The starting design is an 80-residue minibinder that lays its first strand alongside a strand of the target, a bacterial DUF5131 family protein.

Target: MKGRIDYLKKLDAPVRFLSCEPLLEDLGTLDLSDIDWVIVGGESGNRARKVEKDWILNIKSQCDASTGTALFFKQWGTWSADGVKRSAKENGCLLDGKEYHAYPTPRKIKP

Starting binder: GNRPIVVVVLQLKNGSWYFFGVEFDEDDGLYYVYAKPTSKSLEDIDLDEDDFEIIKVVKVKNEEEADKIFFKMIEELMKQ

Predicted complex (target, then binder):
Amino acid sequence: MKGRIDYLKKLDAPVRFLSCEPLLEDLGTLDLSDIDWVIVGGESGNRARKVEKDWILNIKSQCDASTGTALFFKQWGTWSADGVKRSAKENGCLLDGKEYHAYPTPRKIKP
Amino acid sequence: GNRPIVVVVLQLKNGSWYFFGVEFDEDDGLYYVYAKPTSKSLEDIDLDEDDFEIIKVVKVKNEEEADKIFFKMIEELMKQ
């Protein structure tokens, strides 16, 4: 796992990003330096597994601490911050009243 | 299972964007290594995959093998 992220950082690609959807556990420390984009979302559907707000906030704080790492919080899914099942539309995509739909700026690829 | 999926976005010399990924399918217990070309720009892409055609699927039994195939494929494409 850790080697996967470390290897990704070494690629000279326009965008290197992590897709943390569905988010099913606390991912801990990810070291997001040189990661351009992180997408986070909860699981949708009748069999959706519960997401905890603190897991999302942990990722957000690491994006905020990392220069050049954009956060895209896609949706809560079926489980909201209050632990209640609702439709994904009803639960929405606001994290503490704000949308986090940032996109990265693709890197210039050296010839 | 609950790990981030690693995705790389490349623009090749022909102008096409490619998304490369590794996914685990809980129903069959296999890891899928794929590439998804698109003609859309990064800002127009919907990552719920309506805009992609899968052009390569390699099924493997474990994550370590999937990772090896994934990164080797990317390195080879980046040399072009």

The backbones of binder Ile5, Val7 and Val9 hydrogen-bond to target Ser19, Phe17 and Val15. The binder's helix rests against target Arg4, Tyr7 and Leu11, while a loop carrying binder Leu42 and Leu47 reaches target Trp37, Ile39 and Pro106. Nothing here is measured: every structure and every effect on binding is a model's prediction. Each step mutates the current lead, which at first is this design.

## Step 1

Valine 7 to glycine, isoleucine 45 to valine and methionine 78 to lysine together compute as strongly positive for binding. Binder Gly7 gives up side-chain packing on target Phe17 but keeps the backbone hydrogen bond. Loop residue Val45 grazes target Tyr103, and helical Lys78 trades packing on target Asp12 for a hydrogen bond to its backbone. Binder Val8, Phe19 and Leu47 also gain contacts, so removing bulk may let the chains settle closer. All three mutations carry forward.

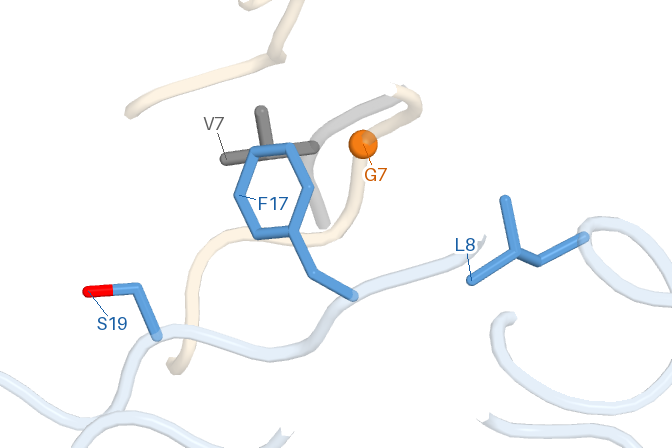
Valine 7 to glycine near target Leu8, Phe17 and Ser19, with the old side chain gray, the new orange and target residues blue. Each close-up shows one of several predicted models, with close polar atoms joined by dashes; the text counts only contacts that most of the models share.

## Step 2

The variant with valine 8 to serine, leucine 10 to tyrosine and glutamate 43 to glutamine is predicted to bind far less strongly than the current lead. In the first strand, binder Val8 packs on target Leu11, Ala13 and Arg16, which small, polar serine only brushes. That loss may outweigh Tyr10's new packing on target Ala13, Pro14 and Ile109. Binder Gln43 keeps its contact with target Tyr103.

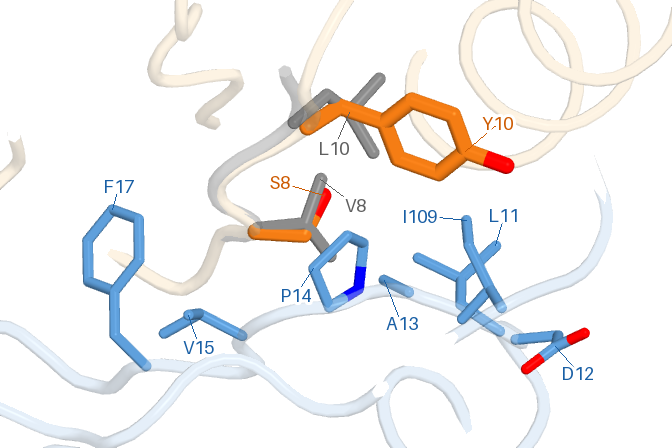
Valine 8 to serine and leucine 10 to tyrosine near target Leu11, Ala13, Pro14 and Ile109.

## Step 3

Following valine 6 to alanine, tryptophan 17 to tyrosine and glutamate 49 to tryptophan, the complex shows essentially unchanged predicted binding. Binder Ala6 loses its grip on target Arg4 and Leu18, and Tyr17 releases target Pro14. Binder Trp49 may compensate by packing on target Phe17 and hydrogen-bonding to Ser19 and Glu21. The current lead stays.

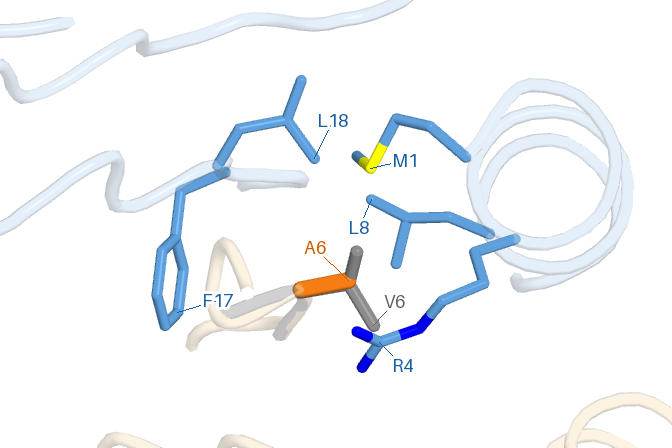
Valine 6 to alanine near target Arg4, Leu8 and Leu18.

## Step 4

After glycine 7 to leucine, leucine 47 to glutamate and phenylalanine 71 to valine, the modelled interface is far less stable. No reliable pose emerges, so any cause is conjecture. Binder Leu7 may crowd the paired strands, Glu47 brings charge toward hydrophobic target Trp37, Ile39 and Phe72, and Val71 offers less surface to the target's helix.

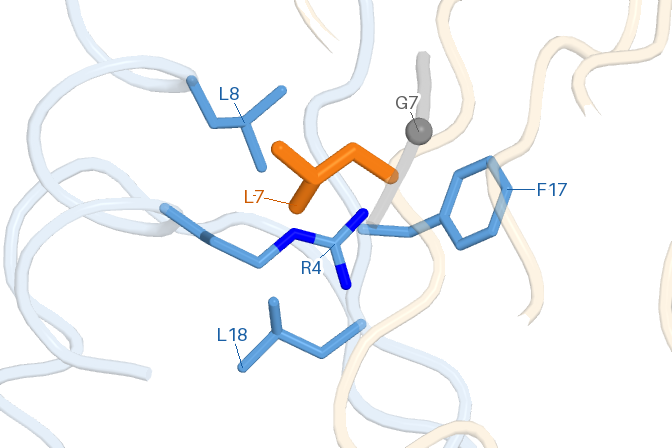
Glycine 7 to leucine, laid onto the earlier design's pose, near target Leu8, Phe17 and Leu18.

## Step 5

The short version for asparagine 2 to valine, glycine 7 to glutamine and glutamate 43 to asparagine: much worse predicted binding. In the current lead, binder Asn2 packs on target Pro22 and Leu24, and Glu43 on target Tyr103, but the variant cannot be placed with confidence. As in step 4, a sizable side chain replaces binder Gly7, suggesting little room there.

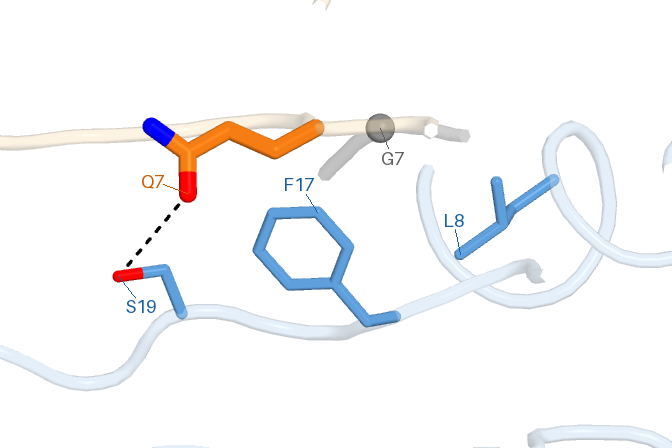
Glycine 7 to glutamine near target Leu8, Phe17 and Ser19.

## Step 6

Glutamate 23 to arginine with phenylalanine 71 to glutamate computes as positive for binding. Binder Arg23, in the second strand, reaches the backbone of target Glu21. In the helix, Glu71 gives up packing on target Leu8 and Leu11 but hydrogen-bonds to Tyr7, whose hydroxyl suits a carboxylate. Binder Lys78 also gains a salt bridge to target Asp12. These polar contacts plausibly repay the lost ring, and both mutations join the current lead.

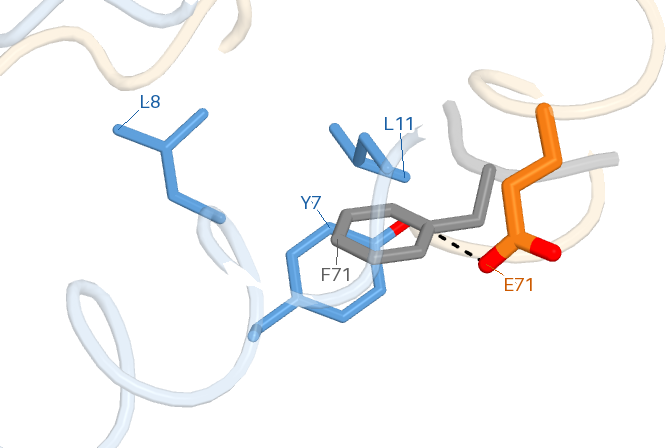
Phenylalanine 71 to glutamate near target Tyr7, Leu8 and Leu11.

## Step 7

With isoleucine 5 to asparagine and glycine 7 to serine, the design seems, in the model, to bind less strongly than the current lead. Both backbone hydrogen bonds survive. Binder Ser7 now touches target Phe17, but Asn5 and Phe52 no longer cover that ring. Lost hydrophobic cover or crowding at position 7 could be responsible.

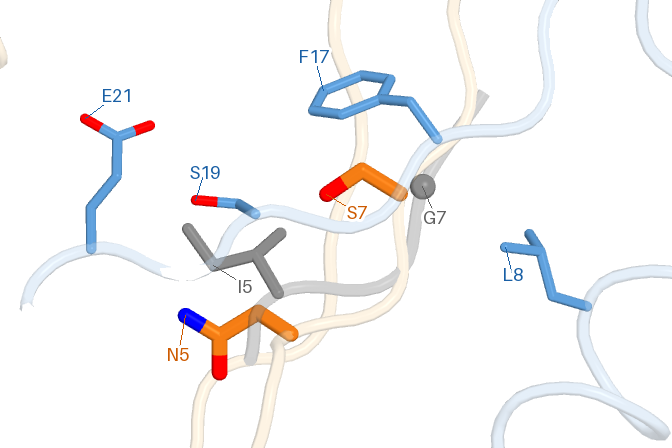
Glycine 7 to serine and isoleucine 5 to asparagine near target Phe17 and Ser19.

## Step 8

Following valine 9 to isoleucine and leucine 47 to glutamine, predicted binding is about the same. Binder Ile9 keeps valine's contacts and extends to target Trp37, while Gln47 withdraws from target Trp37, Ile39, Phe72 and Lys74. A gain may offset a loss, or the leucine may matter less than its contacts suggest. Neither mutation is kept.

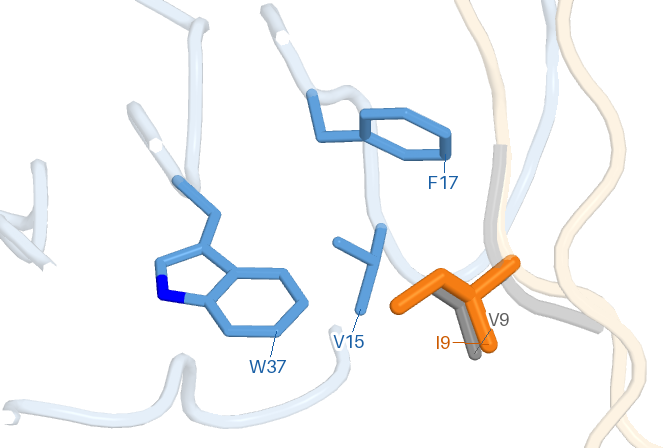
Valine 9 to isoleucine near target Val15, Phe17 and Trp37.

## Step 9

The interface after valine 9 to glutamate, tryptophan 17 to isoleucine and aspartate 51 to tryptophan is predicted to be much less stable. Binder Glu9 keeps its backbone pairing but leaves target Phe17, and its charge probably suits this nonpolar patch poorly. Binder Ile17 loses tryptophan's packing on target Pro14 and Pro106, and Trp51 finds no steady partner.

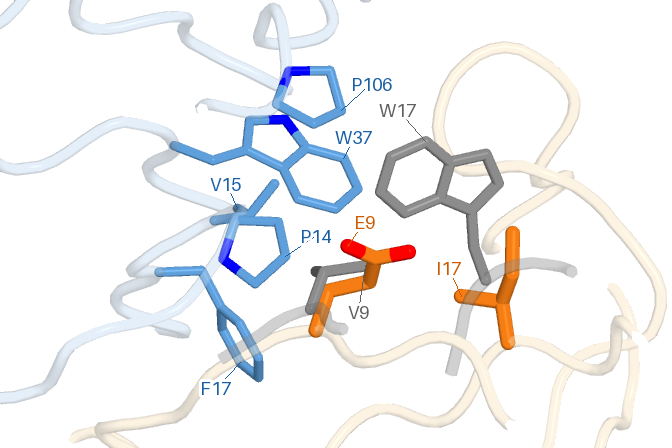
Valine 9 to glutamate and tryptophan 17 to isoleucine near target Pro14, Val15, Phe17 and Pro106.

## Step 10

For leucine 47 to tyrosine, glutamate 49 to glutamine and phenylalanine 70 to lysine, the forecast is far worse binding. Binder Tyr47 leaves target Trp37 and Phe72 for Ser19 and Glu21, and Gln49 also engages target Glu21. Binder Lys70 scarcely meets target Leu11, where phenylalanine packed. New hydrogen bonds apparently cannot replace the hydrophobic contacts.

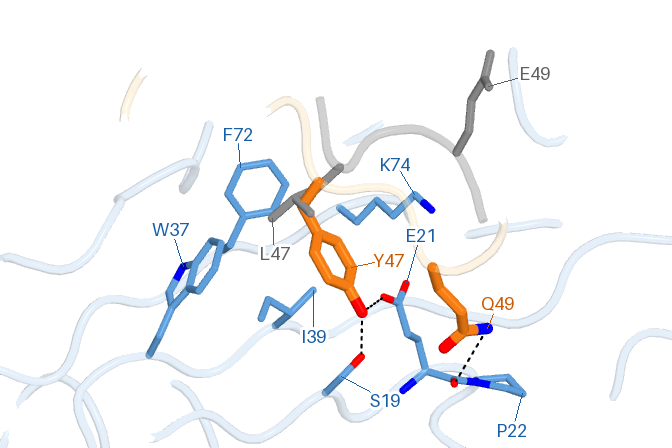
Leucine 47 to tyrosine and glutamate 49 to glutamine near target Ser19, Glu21, Trp37 and Phe72.

## Step 11

Leucine 42 to tyrosine, glutamate 49 to alanine and aspartate 67 to tyrosine compute as flat for binding. Binder Tyr42 exchanges target Pro104 for Val15 and Trp37, while Ala49, like the glutamate, contributes little contact. Binder Tyr67 packs on target Arg4 and Tyr7 but forfeits the salt bridge to Arg4. Aromatic packing may balance the lost polar bonds, and the current lead stands.

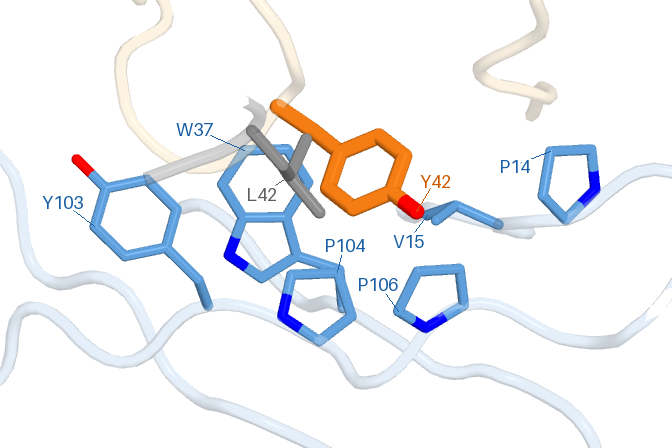
Leucine 42 to tyrosine near target Val15, Trp37, Pro104 and Pro106.

## Step 12

The variant with glutamate 49 to glutamine, aspartate 50 to alanine and phenylalanine 70 to tryptophan is expected to bind much less strongly. Binder Trp70 spreads over target Tyr7, Leu8 and Leu11, Gln49 packs on target Glu21, and Ala50 touches nothing steadily. These contacts do not explain the drop, though binder Leu42, Phe52 and Lys78 lose interactions elsewhere. Step 10 also pairs Gln49 with a mutation at position 70, so their effects remain entangled.

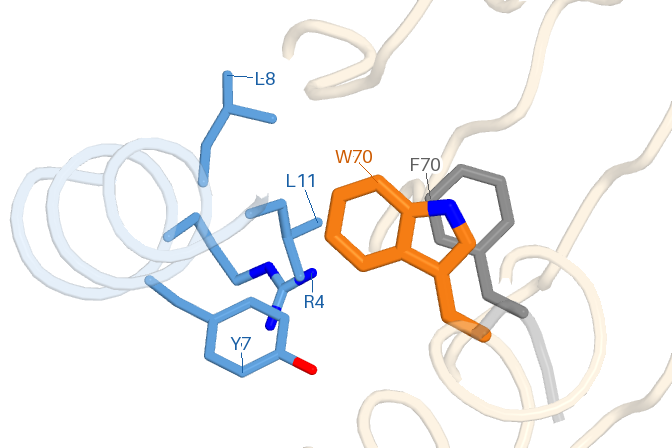
Phenylalanine 70 to tryptophan near target Tyr7, Leu8 and Leu11.

## Step 13

Following proline 4 to isoleucine, phenylalanine 20 to isoleucine and proline 37 to leucine, the complex shows improved predicted binding. Just before the first strand, binder Ile4 keeps target Met1 and Leu18 and adds Cys20 and Leu27, a hydrophobic group suited to a branched side chain. Binder Ile20 stays marginal and Leu37 makes no steady contact, so any effect of theirs is probably indirect. Salt bridges also form from binder Glu26 and Asp48 to target Arg49 and Lys74. All three mutations enter the current lead.

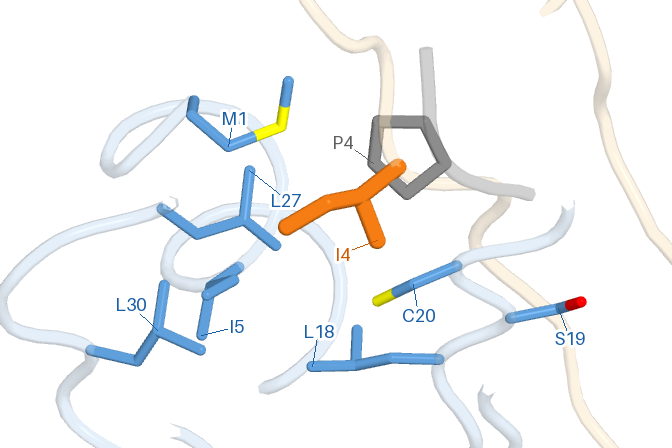
Proline 4 to isoleucine near target Met1, Leu18, Cys20 and Leu27.

## Step 14

After valine 9 to lysine, isoleucine 20 to phenylalanine and glutamate 26 to glutamine, the computed interface is far less stable. Binder Lys9 still packs on target Val15 and Phe17, and reaches Trp37, but brings charge to a nonpolar site, as glutamate did. The restored binder Phe20 only skims target Phe17, and neutral Gln26 loses the salt bridge to target Arg49. Either charge change could contribute.

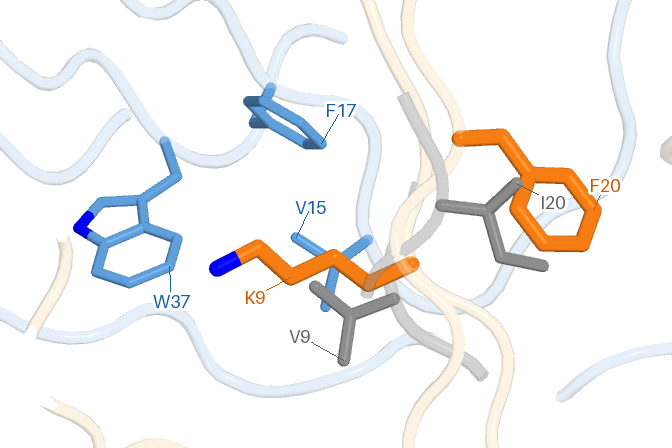
Valine 9 to lysine and isoleucine 20 to phenylalanine near target Val15, Phe17 and Trp37.

## Step 15

In short, leucine 10 to valine, glutamate 26 to aspartate and glutamate 63 to serine give much worse predicted binding. Binder Val10 gains packing on target Pro14, but Asp26 no longer reaches target Arg49, and helical Ser63 loses its salt bridge to target Arg4. The aspartate keeps its charge, so reach may matter too.

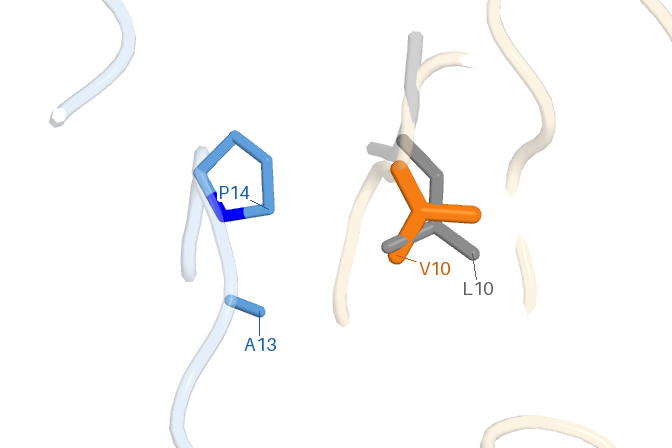
Leucine 10 to valine near target Ala13 and Pro14.

## Step 16

Aspartate 27 to lysine, glutamate 43 to asparagine and aspartate 48 to tryptophan compute as positive for binding. Binder Lys27 stays clear of the target, and Asn43 keeps the packing on target Tyr103. Binder Trp48 replaces a salt bridge with packing on target Phe72, Lys74 and His101, plus a hydrogen bond to the Lys74 backbone. The broad ring is the likeliest contributor, though it is not tested alone. All three carry forward.

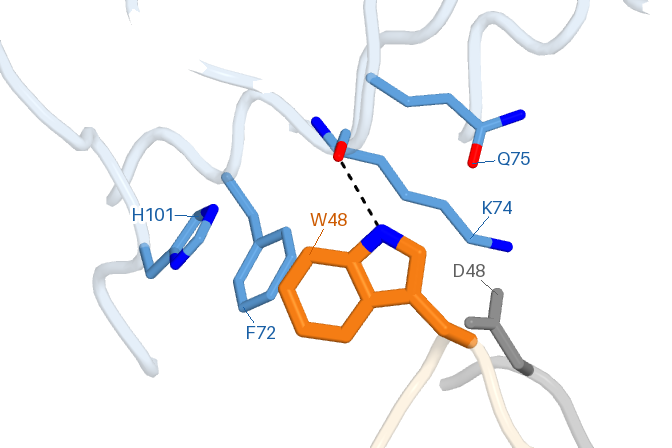
Aspartate 48 to tryptophan near target Phe72, Lys74 and His101.

## Step 17

With glycine 1 to leucine and aspartate 67 to isoleucine, the modelled design seems to bind less strongly than the current lead. Binder Leu1 picks up target Glu25. Binder Ile67 still packs on target Tyr7 but loses the hydrogen bond to it and the salt bridge to target Arg4. Unlike tyrosine in step 11, it offers Arg4 no packing in return, which may explain the difference.

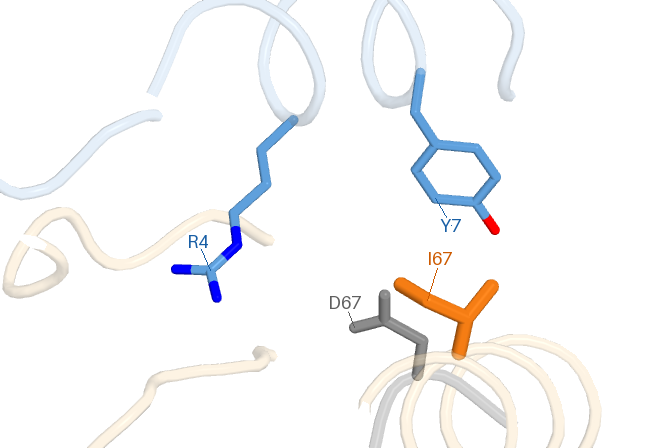
Aspartate 67 to isoleucine near target Arg4 and Tyr7.

## What the target wants

The best design is that of step 16, which combines the mutations of steps 1, 6, 13 and 16. Its interface is confidently modelled, and its predicted binding is far better than at the start.

Final binder: GNRIIVGVVLQLKNGSWYFIGVRFDEKDGLYYVYAKLTSKSLNDVDLWEDDFEIIKVVKVKNEEEADKIFEKMIEELKKQ

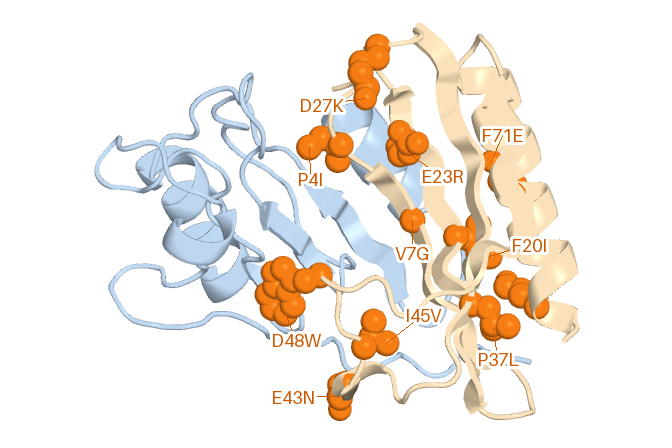
The final complex, with the target pale blue, the binder pale orange and side chains that differ from the start as orange spheres.

Because mutations come in groups, the lessons for single positions are inferences. The predictions favor a binder strand paired with target Val15, Phe17 and Ser19, carrying glycine at position 7 and branched hydrophobic residues at 4, 5, 8 and 9. In the binder's loop, they favor tryptophan at 48 against target Phe72, Lys74 and His101, with Leu47 beside it, although glutamine at 47 is tolerated alongside Ile9.

Along the binder's helix, the favored pattern is Glu63 and Asp67 for target Arg4, Glu71 for target Tyr7, Phe70 over target Leu11 and Lys78 near target Asp12. Binder Glu26 supplies the length and charge to meet target Arg49. The predictions argue against bulk at binder position 7, charge at 9, and removing the acidic partners of the target's arginines without replacing their contacts.